Designing a minibinder against a TPM domain-containing protein

Target, a TPM domain-containing protein from Actinomycetes: MPTTALSAAERAALDVTIRTAEQRCRAEISVFVGAASGDPRDFATSLHNTLVLPARSILIMVDPDRRVVEIVTGGHTRQLLTDDESAQAVAAMTERFAAGDLSGGLTRGIELLGDLAKD

Starting binder: MKRHDFEVEMRDPETGKDYAIYVSIEMSEEEVERAERVKKEIAEELTLFEALRLIHQEFKGYRMNIIVEEL

All structures and binding effects here come from computation, and none has been measured.

1. With H56->S in place, the binder is predicted to outbind the starting design. In the binder's second helix, histidine lies against target T50, L51 and V52 and hydrogen-bonds to the V52 backbone. Serine bonds to the T50 backbone instead and still touches V52, which binder M64 now reaches too. A small polar side chain may let the helix settle more comfortably here. S56 is carried forward.

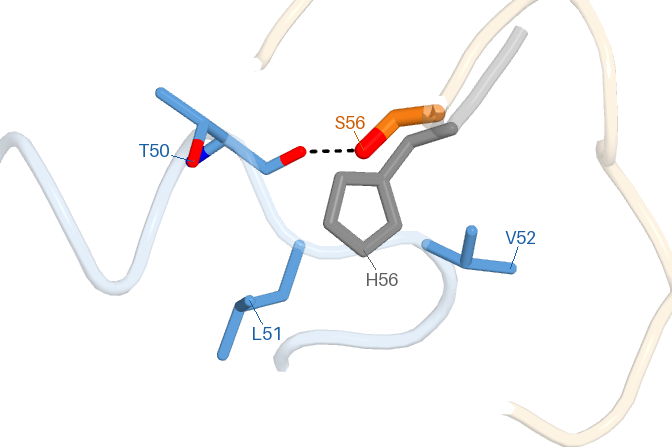
H56->S beside target T50, L51 and V52, with the old side chain gray, the new one orange and target residues blue. In every panel, a dashed line is a polar contact in that particular model; the discussion ignores those that don't recur across predictions.

2. Here's my read on Y22->W: probably no real difference in predicted affinity from the best design so far. Either ring, projecting from the binder's second strand, rests against target R11. The larger one finds no additional partner, and Y22 stays.

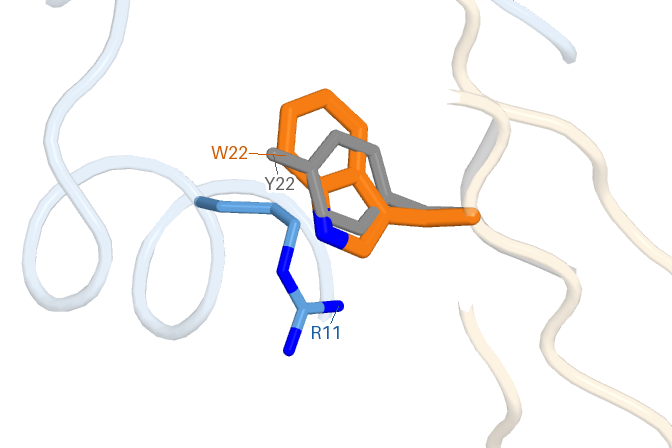
Y22->W beside target R11.

3. For binding to the target, L48->Q/L52->F/R53->G/E70->D is predicted to be strongly detrimental. Binder Q48 reaches target F32, and F52 trades target T50 for S30, L47, L51 and L59. However, G53 all but leaves target T50, and D70 loses the hydrogen bonds to target V33 and A35. Binder Y19, S56 and I67 also lose packing. Glycine may weaken the helix while the bulky ring displaces it, but the four effects cannot be separated. None is kept.

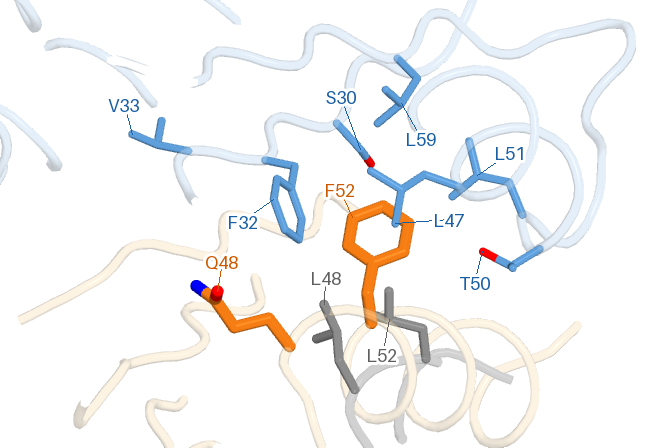
L52->F and L48->Q with target S30, F32, L47, T50, L51 and L59.

4. With R3->M/K17->M/I66->V/E70->A in place, the binder is expected to underperform the best design so far. M3 replaces a like-charge approach to target R19 with packing, and position 17 remains marginal. V66 drops a hydrogen bond to target S30, while A70 gives up one to target A35 and lies against F32 and G34. The lost bonds may outweigh the new nonpolar contacts, though no mutation is isolated. The set is discarded.

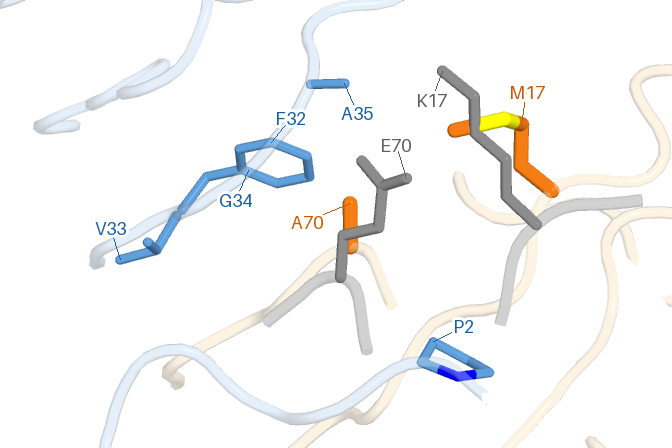
E70->A and K17->M with target F32, V33, G34 and A35.

5. My read on N65->Y is that predicted affinity probably stays where it is. Asparagine, on the binder's third strand, hydrogen-bonds to target E22. Tyrosine bonds to target D15 instead and leans on I18. This looks like an even trade, and N65 remains.

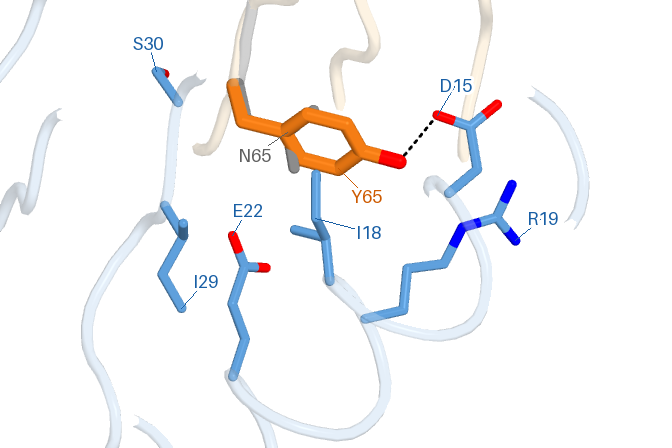
N65->Y among target D15, I18, R19 and E22.

6. For binding to the target, L52->D is computed to be detrimental. Aspartate keeps leucine's contact with target T50 and even adds a hydrogen bond, although binder R53 loses its packing there. A likely explanation is that stripping water from a carboxylate costs more than one hydrogen bond repays. L52 is retained.

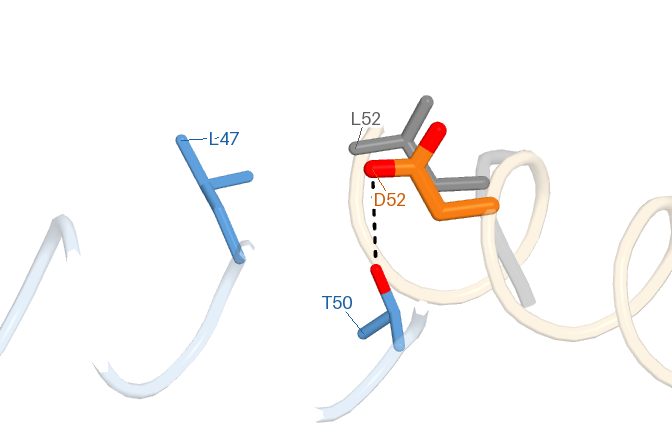
L52->D beside target L47 and T50.

7. With E69->Y in place, the modelled binder appears to outbind the best design so far. Glutamate, on the third strand, touches target A5 and L6 and hydrogen-bonds to the L6 backbone. Tyrosine gives up that bond and settles against target L6 and V33. These nonpolar side chains presumably suit a ring better than a charge. Y69 joins S56 in the design.

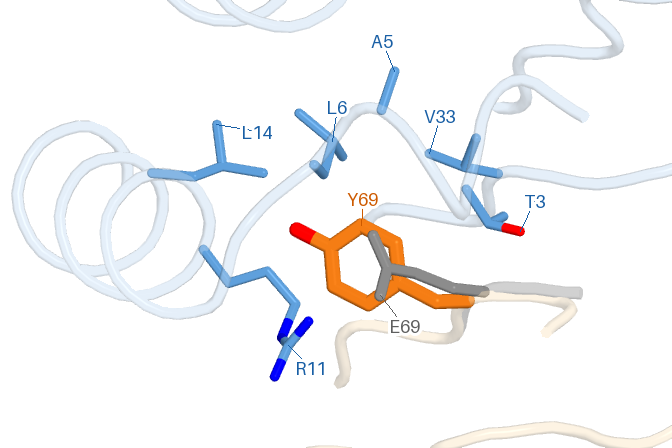
E69->Y with target A5, L6, R11, L14 and V33.

8. Here's my read on Y22->H: probably no real change in computed affinity. Position 22 leaves target R11 to touch and hydrogen-bond with target D15, and binder D5 no longer sits close to that like charge. The new interactions seem only to replace what tyrosine supplied, so the mutation is not adopted here.

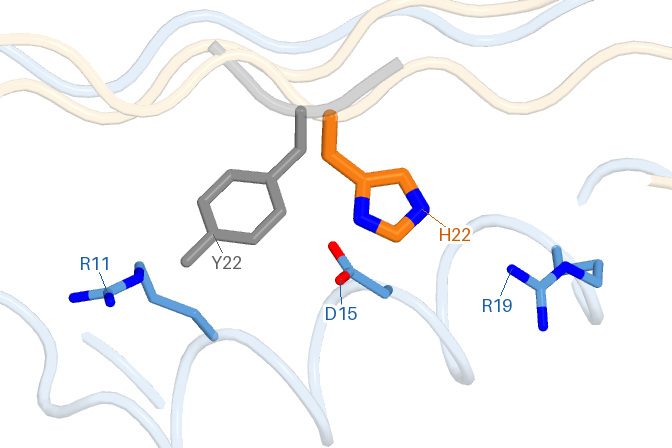
Y22->H near target R11, D15 and R19.

9. For binding to the target, Y19->F is predicted to be neutral. Both rings lie on target F32, which suggests that the hydroxyl contributes little at this second-strand position. The design keeps Y19.

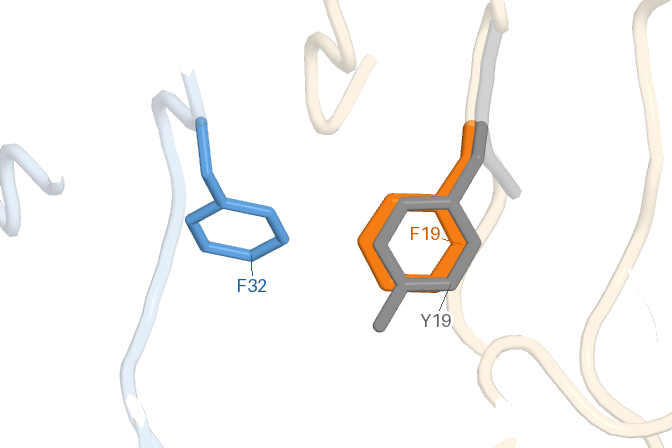
Y19->F beside target F32.

10. With Y69->M in place, the binder is expected to match the best design so far. Methionine covers the same target residues, L6 and V33. The gain in mutant 7 therefore seems to need no aromatic ring, only a sizeable hydrophobic side chain in place of glutamate. Y69 stays.

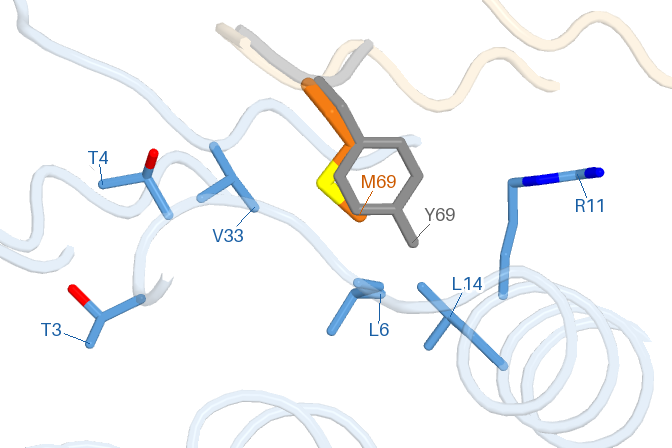
Y69->M with target L6, R11, L14 and V33.

11. My read on R3->T/K40->F/F49->E/M64->I is a probable large loss in predicted affinity. Binder F49 spans target F43, S46, L47 and T50, whereas glutamate holds only T50. T3 loses arginine's salt bridge to target E28. Binder F40 makes no lasting contact, and I64 still touches target V52. Placing a charge at a largely nonpolar patch is a plausible main cause, but it is not tested alone. New salt bridges to target R11 and R19 do not rescue the mutant, and it is dropped.

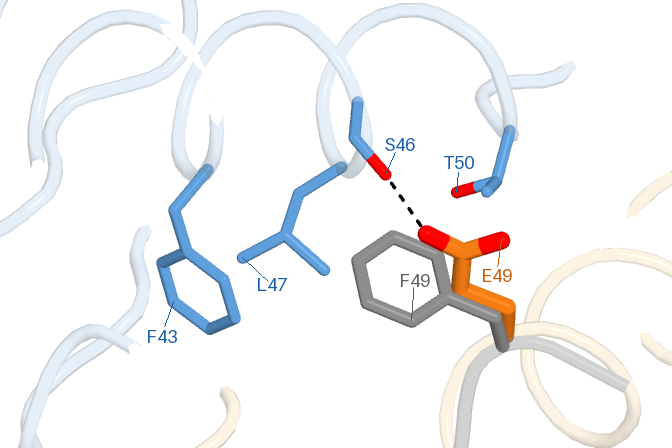
F49->E facing target F43, S46, L47 and T50.

12. For binding to the target, D5->E/Y22->F/S56->H/Y69->E is modelled as detrimental. H56 loses serine's hydrogen bond to target T50, and E69 leaves target V33 while forming a salt bridge with R11. E5 loses a salt bridge to target R19, and F22 stays on target R11. Undoing both earlier gains probably accounts for the decline. Nothing is carried forward.

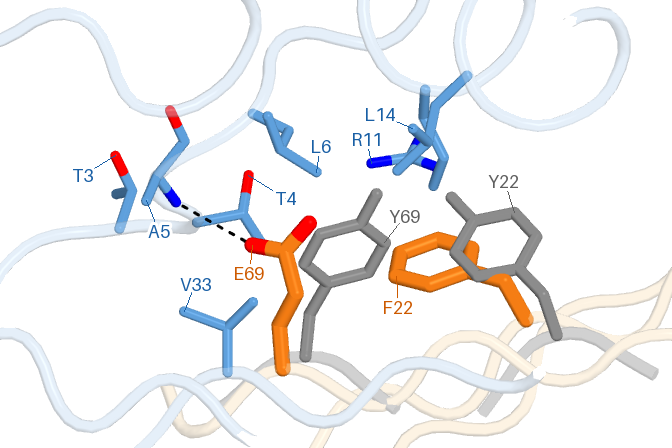
Y69->E and Y22->F with target T4, A5, L6, R11 and V33.

13. With G61->R/N65->R/Y69->E/L71->A in place, the binder is predicted to fall short of the best design so far. R65 forms salt bridges with target D15 and E22 but also approaches the positive R19. E69 again exchanges target V33 for a salt bridge with R11, and neither R61 nor A71 holds a stable contact. Exposed charge pairs may be poor payment for lost hydrophobic packing. The mutant is set aside.

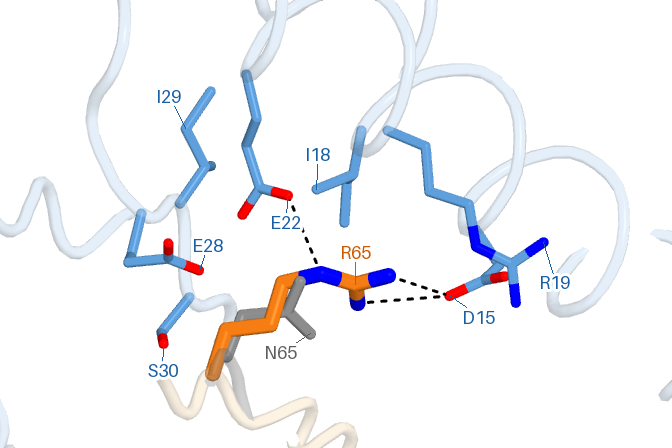
N65->R among target D15, I18, R19, E22 and I29.

14. Here's my read on F49->L/V68->T/Y69->E/E70->G: probably no real difference in modelled affinity. L49 keeps target S46, L47 and T50, while binder L48 takes over the contact with target F43. T68 and G70 preserve the backbone pairing with the target strand at V31 and V33. Leucine thus seems tolerable at 49, but the contacts do not explain why losing Y69 carries no net cost here. The design is unchanged.

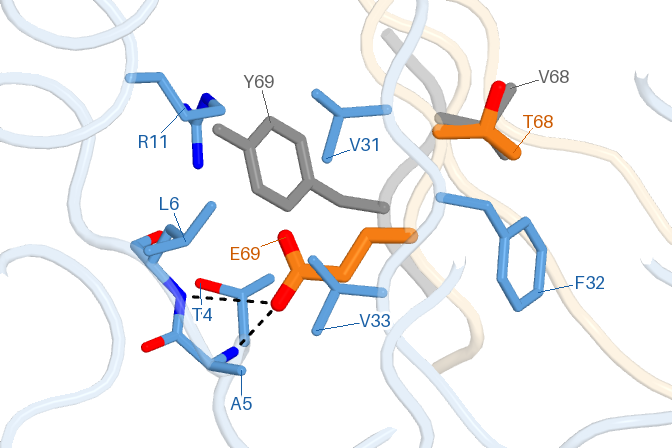
Y69->E and V68->T with target A5, L6, V31, F32 and V33.

15. For binding to the target, R3->T/G61->R/N65->S/I66->L is expected to be detrimental. T3 loses the salt bridge to target E28, and S65 loses the hydrogen bond to target E22. L66 keeps its backbone bonds, R61 finds no steady partner, and binder Y69 slips off target L6. The shorter side chains at 3 and 65 may fail to reach their acidic partners. These mutations are not kept.

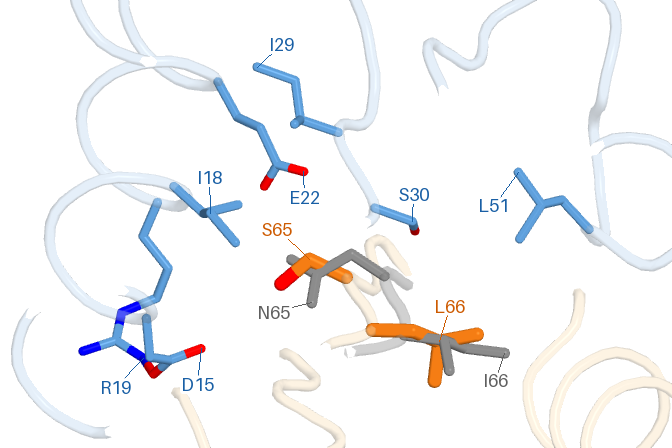
N65->S and I66->L with target I18, E22, I29, S30 and L51.

16. With D5->F/Y22->H/I66->V/E70->Q in place, the binder is predicted to outbind the best design so far. F5 removes a negative charge near target D15 and lies along R19 in place of a salt bridge. H22 hydrogen-bonds to target D15. V66 and Q70 keep their strand pairing and add packing on target L51 and G34, respectively, although Q70 loses a backbone bond to target T3. Y22->H alone is neutral and I66->V also occurs in the weaker mutant 4, so the gain may come from F5, Q70 or the combination. All four are carried forward.

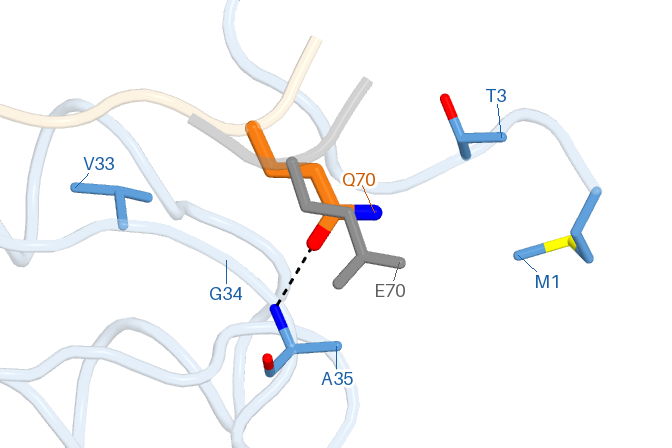
E70->Q with target T3, V33, G34 and A35.

17. My read on S56->H/V66->I/Y69->E/Q70->E is a probable large drop in computed affinity. Restoring these starting residues shifts the binder on the target. H56 loses the hydrogen bonds to the backbone of target T50 and L51, I66 leaves target L51, and E70 leaves target G34. E69 makes polar contacts but gives up tyrosine's packing on target R11, L14 and V33. This agrees with mutants 1 and 7, without showing each mutation's share. The reversions are rejected.

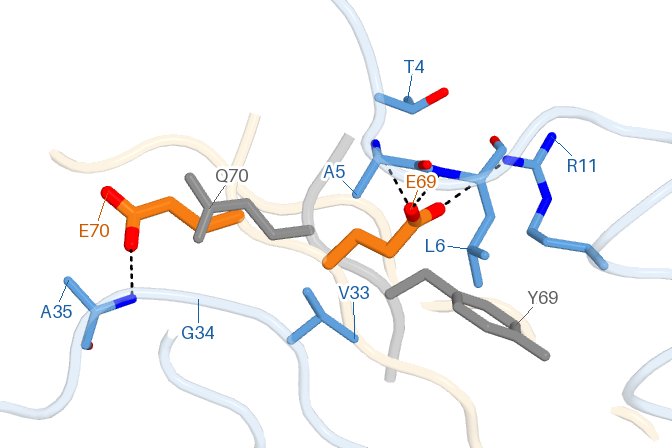
Y69->E and Q70->E with target A5, L6, R11, V33, G34 and A35.

18. For binding to the target, R53->N is computed to be neutral. Both side chains merely graze target T50, so this helix position seems to have little interaction to gain or lose. R53 remains.

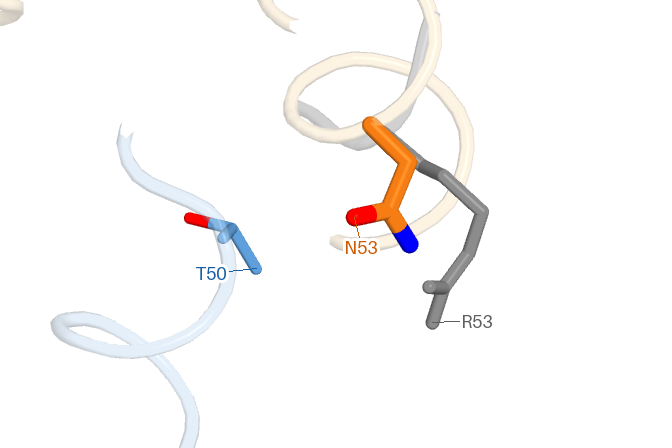
R53->N beside target T50.

The best design overall is mutant 16, which carries D5->F/Y22->H/H56->S/I66->V/E69->Y/E70->Q. It is predicted to bind far better than the start, and its interface is modelled with confidence.

Final binder: MKRHFFEVEMRDPETGKDYAIHVSIEMSEEEVERAERVKKEIAEELTLFEALRLISQEFKGYRMNVIVYQL

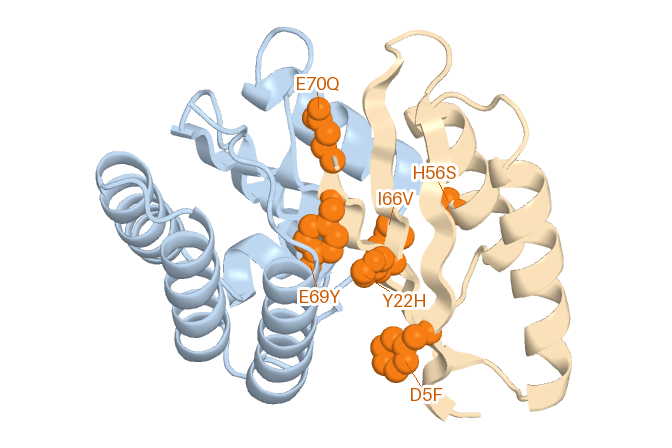
The whole final complex, with the target pale blue, the binder pale orange and side chains that differ from the start as orange spheres.

For this target, the predictions favor a binder that pairs a strand with target S30 to V33 through the backbone of positions 66, 68 and 70. Side chains along that strand refine the fit. Position 69 prefers a large, mostly nonpolar residue, tyrosine or methionine, against target L6 and V33. Position 65 accepts asparagine or tyrosine, each able to hydrogen-bond to an acid on the target helix. Binder V66 and Q70, like F5 and H22 near target R19 and D15, are supported only as a group.

On the binder's second helix, the predictions favor a hydrophobic residue at 49 over the patch around target L47, leucine at 52, and a small hydrogen-bonding serine at 56 against the target backbone near T50. Binder positions 19 and 22 tolerate the ring exchanges tried, and 53 accepts asparagine as readily as arginine. Binder R3, paired with target E28, may be worth keeping, since every mutant lacking it fares worse, though it is never changed alone.

The predictions argue against acidic side chains at binder 52 and 69, and probably at 49, against histidine at 56, and tentatively against changes that break the strand pairing. Added salt bridges appear in several mutants with weaker predicted binding, so they seem an unreliable substitute for well-fitted nonpolar packing.